Designing a minibinder against an SMP-30/gluconolactonase/LRE family protein

An arginine on one strand of the target offers a binder two kinds of chemistry: a charged tip for acids to pair with, and a hydrocarbon stem for nonpolar groups to lie against. The target is an SMP-30/gluconolactonase/LRE family protein from Planctomycetota, and the binder is a helical protein of 64 residues. Structures and outcomes here are computed, not measured, with each effect read from a score for the predicted interface.

Target sequence: MPNGLTLWPDGGTLVVADWEHPALQTFRVEADGGLKFQDRYYGPVQIPAGQDKPGSDGMTVDDIGRLFVATHAGLQMFDPTGRPCGAITKPQTKFLSNVKFGGPDFDTVYVTSSDRIYKRKLKTKGTPHFLRAAVAATK

Starting binder: MTEEEWNAKFATNLVEIFGDDMTFEELEKEYRVLFPEYTKSLSEEEIDKILEEIWDFVEAIRSN

Predicted complex (target, then binder):
């Protein structure tokens, strides 16, 4: 069941999460918006003990291209080469649904979990919206 | 890549993501989340040695 999606900072690769499957799918985004060259660029999302599905959902990227994935095990992170590089355990027992960078310095990660929103200030940063708007305008 | 080189790269990512806002206890929790099959194959003493090596790199990077 495809669920969350995000783009690499340059807009050229789409990442798709599957709530039921640990593999993350990647696609090259063509000039006409078509999707080609489906691949499993990233290592698989980990499934926590006692569950049979990863619960992969919302995703975002930091400014150097690390992928952040909201999952049943918390936030799971992958470096630009697709290898696991970090995690943040869940702030409560309910699974996570989405994740985004924000705040005045774009260094605060916000996470949705059921009926609550949690935040944590990081050293890494997301990509400011005005840069993404400029990329989108060229489409 | 050697295990030591991999642990150094892992630590570099952690410092770049978290800066000084991560504890050794958090490192252990995240390591077990990320590598559950590997940690199942190891004794607690072996896991502690790996975590201590990663943490030594984290501390060295933070002091720069």
């Amino acid at each position: 069941m495809p669920n969350g999606l995000t783009l690499w900072p340059d807009g050229g690769t789409l990442v798709v999460a599957d709530w039921e499957h640990p593999a993350l799918q990647t696609f090259r985004v063509e000039a006409d918006g078509g999707l080609k060259f489906q691949d499993r660029y990233y290592g698989p999302v980990q499934i926590p003990a006692g569950q049979d599905k990863p619960g992969s959902d919302g995703m975002t990227v930091d400014d150097i291209g690390r992928l952040f994935v909201a999952t049943h095990a918390g936030l799971q992170m992958f470096d630009p080469t697709g290898r696991p590089c970090g995690a943040i355990t869940k702030p409560q027992t309910k699974f996570l649904s989405n994740v985004k960078f924000g705040g005045p310095d774009f260094d605060t990660v916000y996470v949705t979990s059921s009926d609550r929103i949690y935040k944590r200030k990081l050293k890494t940063k997301g990509t400011p919206h005005f840069l993404r708007a400029a990329v989108a305008a060229t489409k | 890549m050697t295990e030591e080189e991999w642990n150094a790269k892992f630590a570099t990512n952690l410092v770049e993501i978290f800066g000084d806002d991560m504890t050794f206890e958090e490192l252990e929790k995240e390591y077990r989340v990320l590598f559950p099959e590997y940690t199942k194959s190891l004794s607690e003493e072996e896991i502690d040695k790996i975590l201590e090596e990663i943490w030594d790199f984290v501390e060295a990077i933070r002091s720069n």

The arginine is target R120, which forms salt bridges with binder D21 and E26 and lies against binder F18. The binder's first helix also meets target R66, C85 and the loop at L122 to T124, while its second helix covers target P84, G86 and A87. Each candidate is built on the baseline, the best design so far, and compared with it.

1. With F18→I and L34→I in the binder, predicted binding is far weaker. In the baseline, F18 rests against target I88, R120 and L122, and L34 against target P84, G86 and A87. Isoleucine stays nonpolar but branches next to the backbone, so shape may matter at either site. The candidate cannot be placed reliably on the target, which leaves its new contacts unknown.

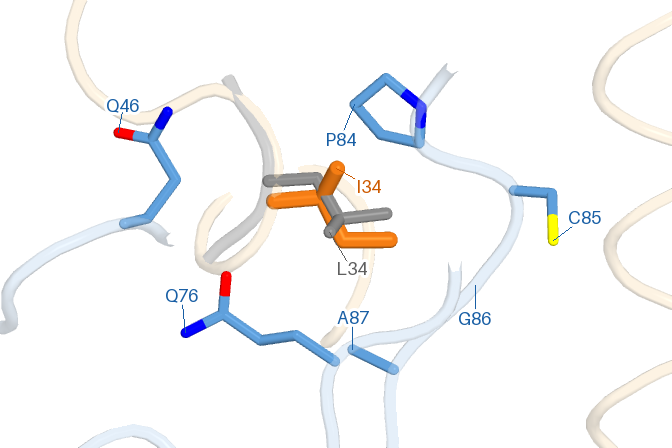
L34→I laid onto the baseline pose near target P84, G86 and A87, with the old side chain gray, the new one orange and target residues blue. These views use one predicted model apiece and draw its polar contacts as dashes; the text follows the consensus of the predictions, so the two can differ.

2. N13→K with M22→W ranks far worse. Binder N13 hydrogen-bonds to target R66 and touches C85, whereas binder M22 only grazes target R120. No dependable pose emerges. Lysine could repel the arginine, though the bulk of tryptophan may also contribute.

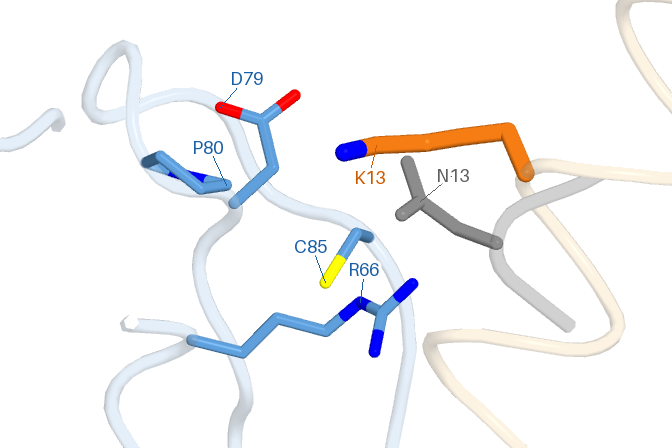
N13→K on the baseline pose, near target R66, D79 and C85.

3. The pair N13→H and L34→I is far inferior by the score. A histidine ring may not reproduce asparagine's hydrogen bond to target R66, and isoleucine may fit poorly over target P84 and G86. With the binding geometry uncertain, both explanations remain open.

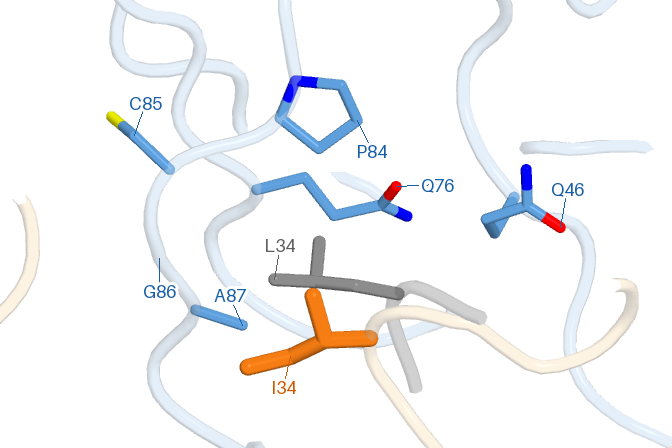
L34→I on the baseline pose, beside target P84, G86 and A87.

4. I17→V and L34→N make a much poorer predicted binder, without a trustworthy pose. Binder I17 nestles against target R66 and M77, and its backbone hydrogen-bonds to that of target K123 and T124. Valine is shorter and asparagine is polar, so both replacements plausibly reduce nonpolar packing.

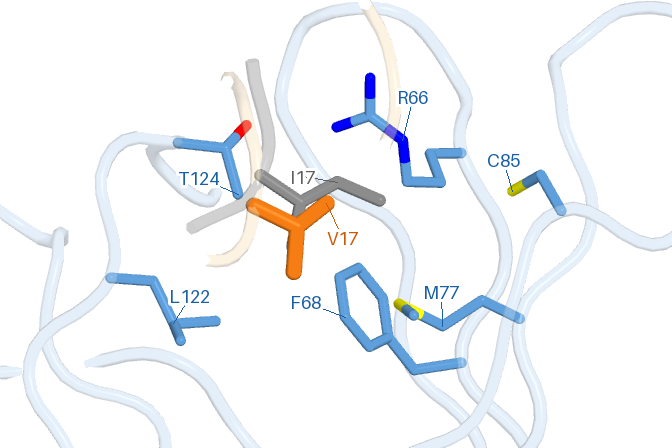
I17→V among target R66, M77, L122 and T124.

5. After F10→W and M22→Q, predicted affinity falls sharply. Binder F10 covers target C85, and a larger ring may not fit there. M22 has little contact to lose but could support the binder's own fold. The modelled complex is too uncertain to separate these ideas.

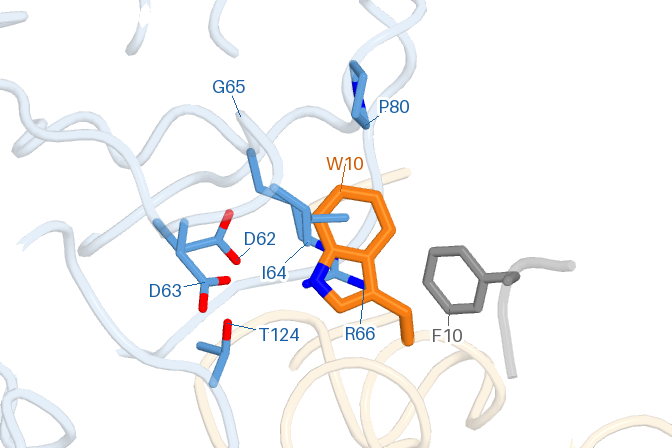
F10→W on the baseline pose, near target I64, R66 and P80.

6. Combining V15→K with F18→Y gives far weaker predicted binding and no settled placement. Binder V15 just brushes target K123, so lysine might bring like charges together. Tyrosine adds a hydroxyl near target I88 and L122, where burying it without a partner could be costly.

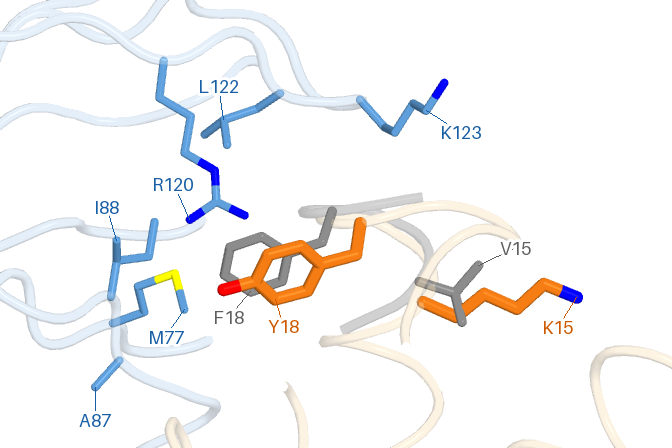
F18→Y and V15→K with target I88, R120, L122 and K123.

7. The candidate carrying L14→F and F35→W ranks much worse. Binder L14 skims target C85 and G86, and binder F35 leans on target P84. Both replacements add bulk that might hold the surfaces apart, although there is no reliable pose to show a clash.

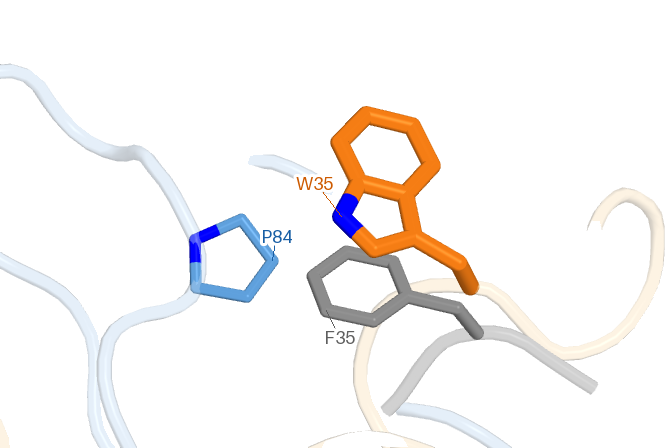
F35→W on the baseline pose, next to target P84.

8. With N13→Q and I47→V, predicted affinity falls steeply, and the binder's position becomes uncertain. Glutamine keeps the amide but extends it by a carbon, which may misalign the hydrogen bond to target R66. Binder I47 has no lasting target contact, so any effect there is probably indirect.

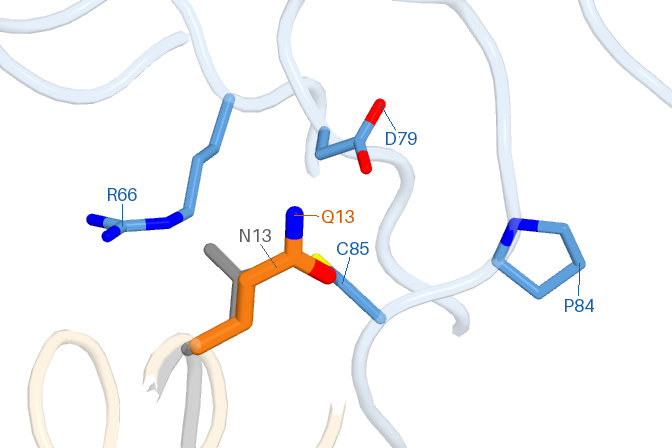
N13→Q on the baseline pose, near target R66 and C85.

9. F18→V together with M22→K is far inferior by the score. No convincing complex is predicted. Valine probably cannot span target I88, R120 and L122 as the ring does, and lysine may put positive charge close to that arginine.

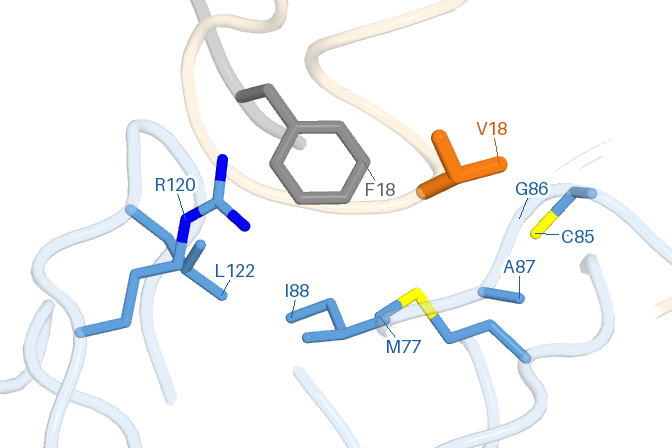
F18→V on the baseline pose, facing target I88, R120 and L122.

10. G19→S and L34→Q yield a much poorer predicted binder whose contacts cannot be assigned. Binder G19 sits in a loop, just within reach of target K123, and may allow a turn that serine resists. Glutamine puts a polar group where leucine covers target P84, G86 and A87.

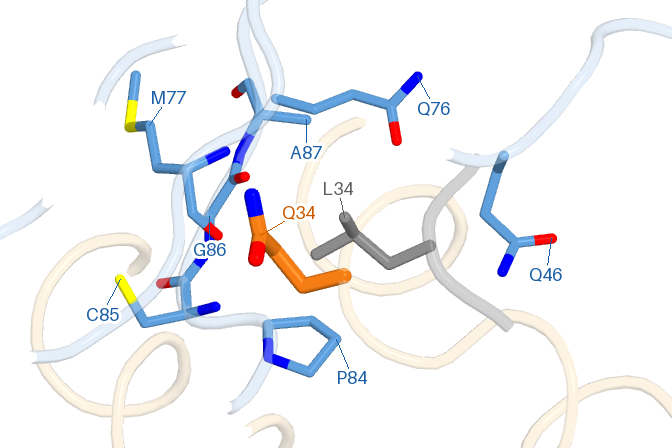
L34→Q on the baseline pose, over target P84, G86 and A87.

11. For N13→D with E16→D, predicted binding is much weaker, with no secure pose. Binder E16 forms a salt bridge with target R66 and a backbone hydrogen bond with target T124, and binder N13 engages the same arginine. More negative charge looks attractive here, but reach and hydrogen-bond geometry may count for more.

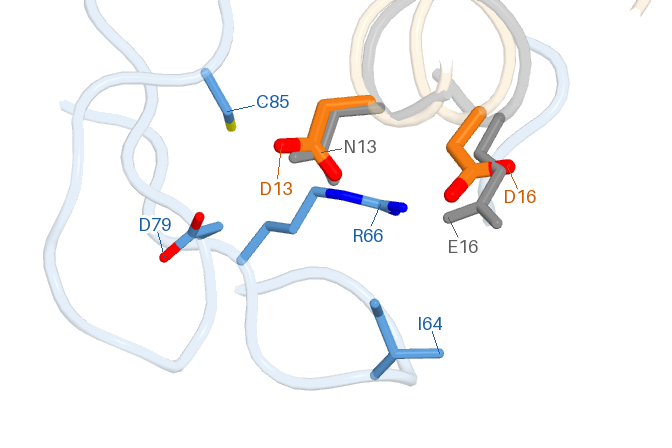
N13→D and E16→D on the baseline pose, near target R66, D79 and C85.

12. L14→I plus E16→W ranks far worse. Tryptophan cannot keep the salt bridge to target R66, and isoleucine may disturb the first helix where it passes target C85 and G86. The candidate's own geometry is unresolved.

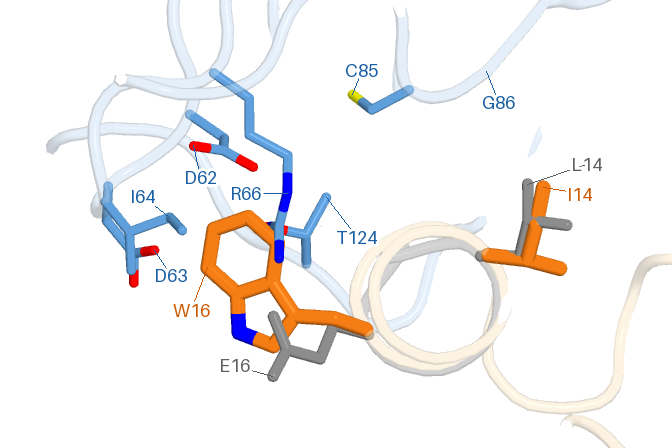
E16→W and L14→I on the baseline pose, near target R66, C85 and T124.

13. With F18→M and L34→N, predicted affinity falls a long way, again without a credible pose. Flexible methionine lacks the flat face that phenylalanine presents to target I88, R120 and L122. Asparagine at binder position 34, also present in candidate 4, could equally be responsible.

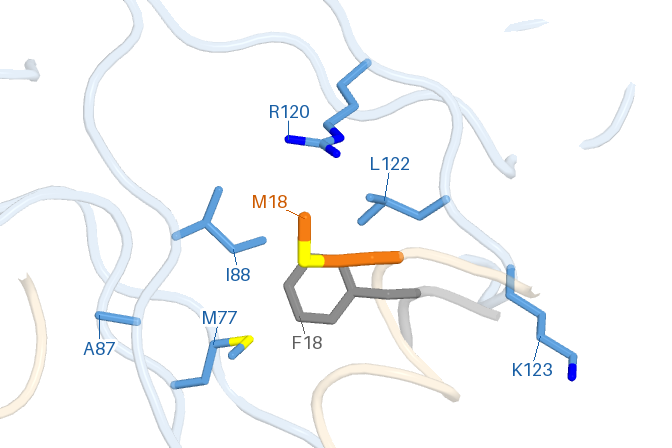
F18→M with target I88, R120 and L122.

14. A8→K with V33→L ranks better. Binder V33 only brushes target Q46, A73, A87 and T89, whereas the longer leucine settles against A73. Binder position 8 has no persistent target contact before or after. The added packing is the likelier explanation, but neither replacement is tested alone. Both carry forward, and this candidate succeeds the starting design as the baseline.

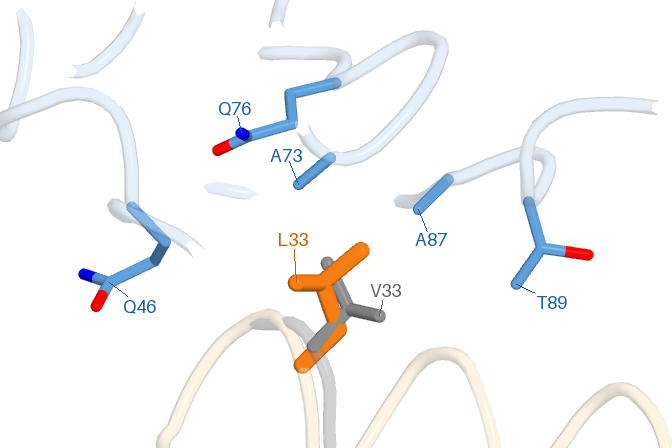
V33→L among target Q46, A73, A87 and T89.

15. W6→R and T39→V make predicted binding far weaker. Binder W6 lies against target R83, a contact that arginine gives up, and the backbone hydrogen bond from binder I17 to target T124 also disappears. Binder position 39 makes no steady contact in either form. The lost contacts may contribute, as may an effect of valine on the third helix.

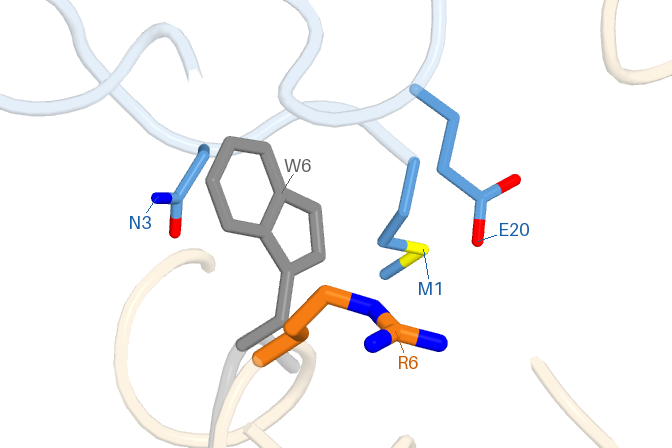
W6→R with the old binder laid onto the new pose, near target M1, N3 and E20.

16. The pair V15→P and E16→Q is much inferior by the score and cannot be positioned with confidence. Proline lacks the backbone NH that a helix uses, so it may distort the segment that pairs with target K123 and T124. Glutamine removes the charge needed for the salt bridge to target R66.

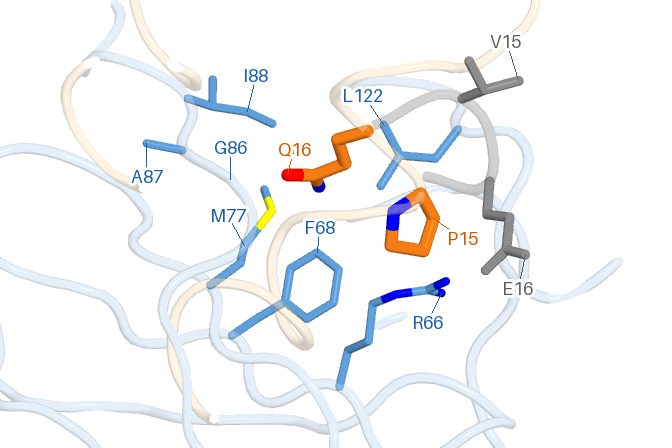
E16→Q and V15→P on the baseline pose, near target R66, M77 and L122.

17. With W6→R and E30→I, predicted affinity rises. Binder E30 touches target A87 and hydrogen-bonds to its backbone; isoleucine trades that bond for packing across G86 and A87, small residues that plausibly suit a nonpolar cover. Binder K9 gains a salt bridge to target D79, while binder L34 loses contact with target A87. As in candidate 15, the contact with target R83 and binder I17's bond to target T124 are lost, so these losses are tolerable here. The contrast points toward E30→I helping, T39→V hurting, or both. W6→R and E30→I join the baseline.

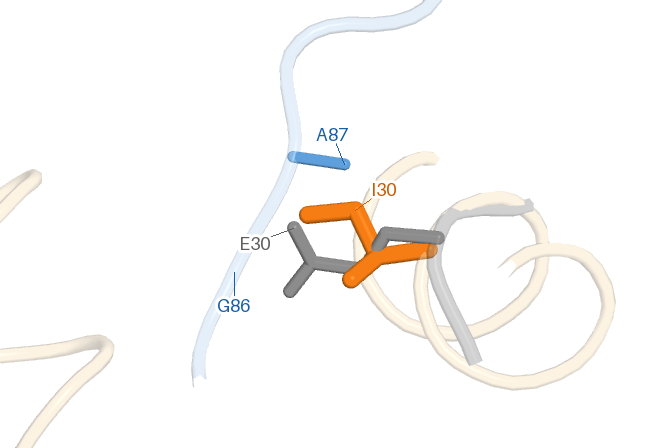
E30→I beside target G86 and A87.

18. I17→V with G19→D is a far poorer predicted binder. Valine keeps target R66 and M77 but leaves L122, gaining packing and a backbone hydrogen bond at T124. Aspartate merely skirts target K121 to K123. Binder D20 gains a salt bridge to target K123, but binder K9 loses its bridge to target D79, and binder D21 its backbone hydrogen bond to target R120. The new contacts apparently do not repay those given up.

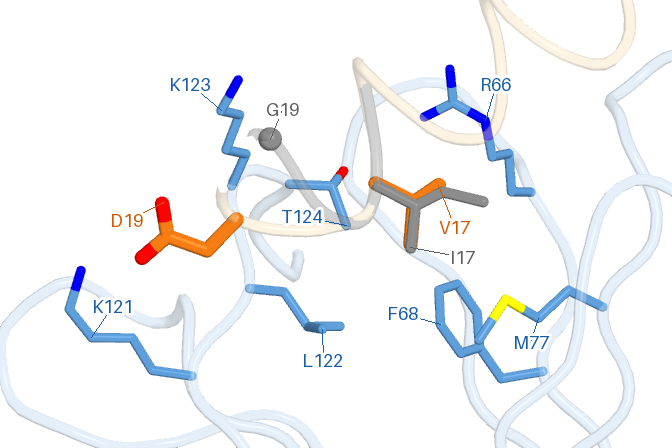
I17→V and G19→D with target R66, M77, L122, K123 and T124.

19. M22→I with E28→D ranks far worse. Neither binder position holds a steady target contact before or after, so local contacts do not explain the result. The pose moves, taking binder L33 off target A73, and binder K9 away from both target D79 and the like-charged R83. A change in the binder's internal packing is one possible cause.

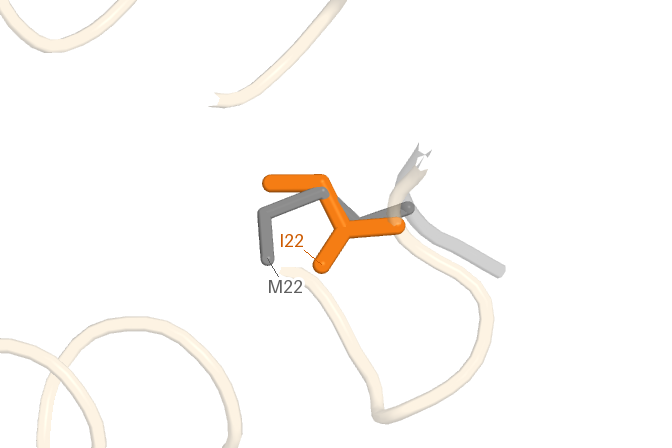
M22→I with the old binder laid onto the new pose and no target residue close enough to draw.

The best design is candidate 17, carrying W6→R, A8→K, E30→I and V33→L. It ranks far better than the start, and its interface is predicted with confidence.

Final binder: MTEEERNKKFATNLVEIFGDDMTFEELEKIYRLLFPEYTKSLSEEEIDKILEEIWDFVEAIRSN

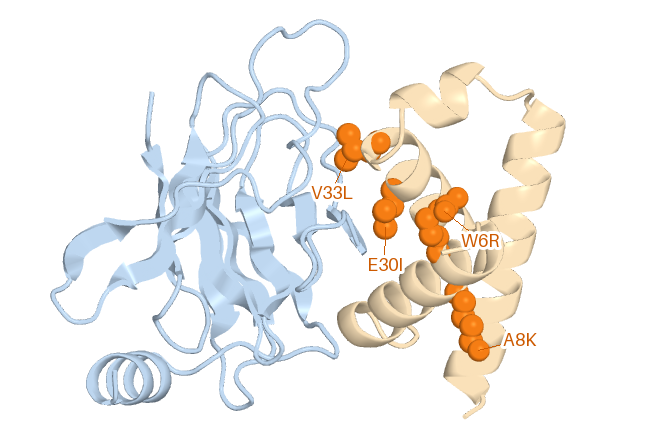
The final complex, with the target pale blue, the binder pale orange and side chains that differ from the start as orange spheres.

What the predictions favor is a closely fitted nonpolar center with polar partners for the target's charges, though paired replacements make each positional preference an inference. In the center, binder F10 covers target C85, I17 meets target R66, M77 and L122, and F18 spans target I88, R120 and L122. Further along the binder, nonpolar I30, L33, L34 and F35 cover target A73, P84, G86 and A87, with binder P36 against target Q46. Around these, the favored design presents a short amide at 13 and a long acid at 16 to target R66, acids at 21 and 26 to target R120, and lysine at 9 to target D79.

The predictions argue against reshaping binder F18, shortening I17, making L34 polar or beta-branched, enlarging the rings at 10 and 35, or altering the partners of target R66. They also favor keeping proline out of the first helix and preserving binder G19 and M22, which may matter despite having little contact with the target.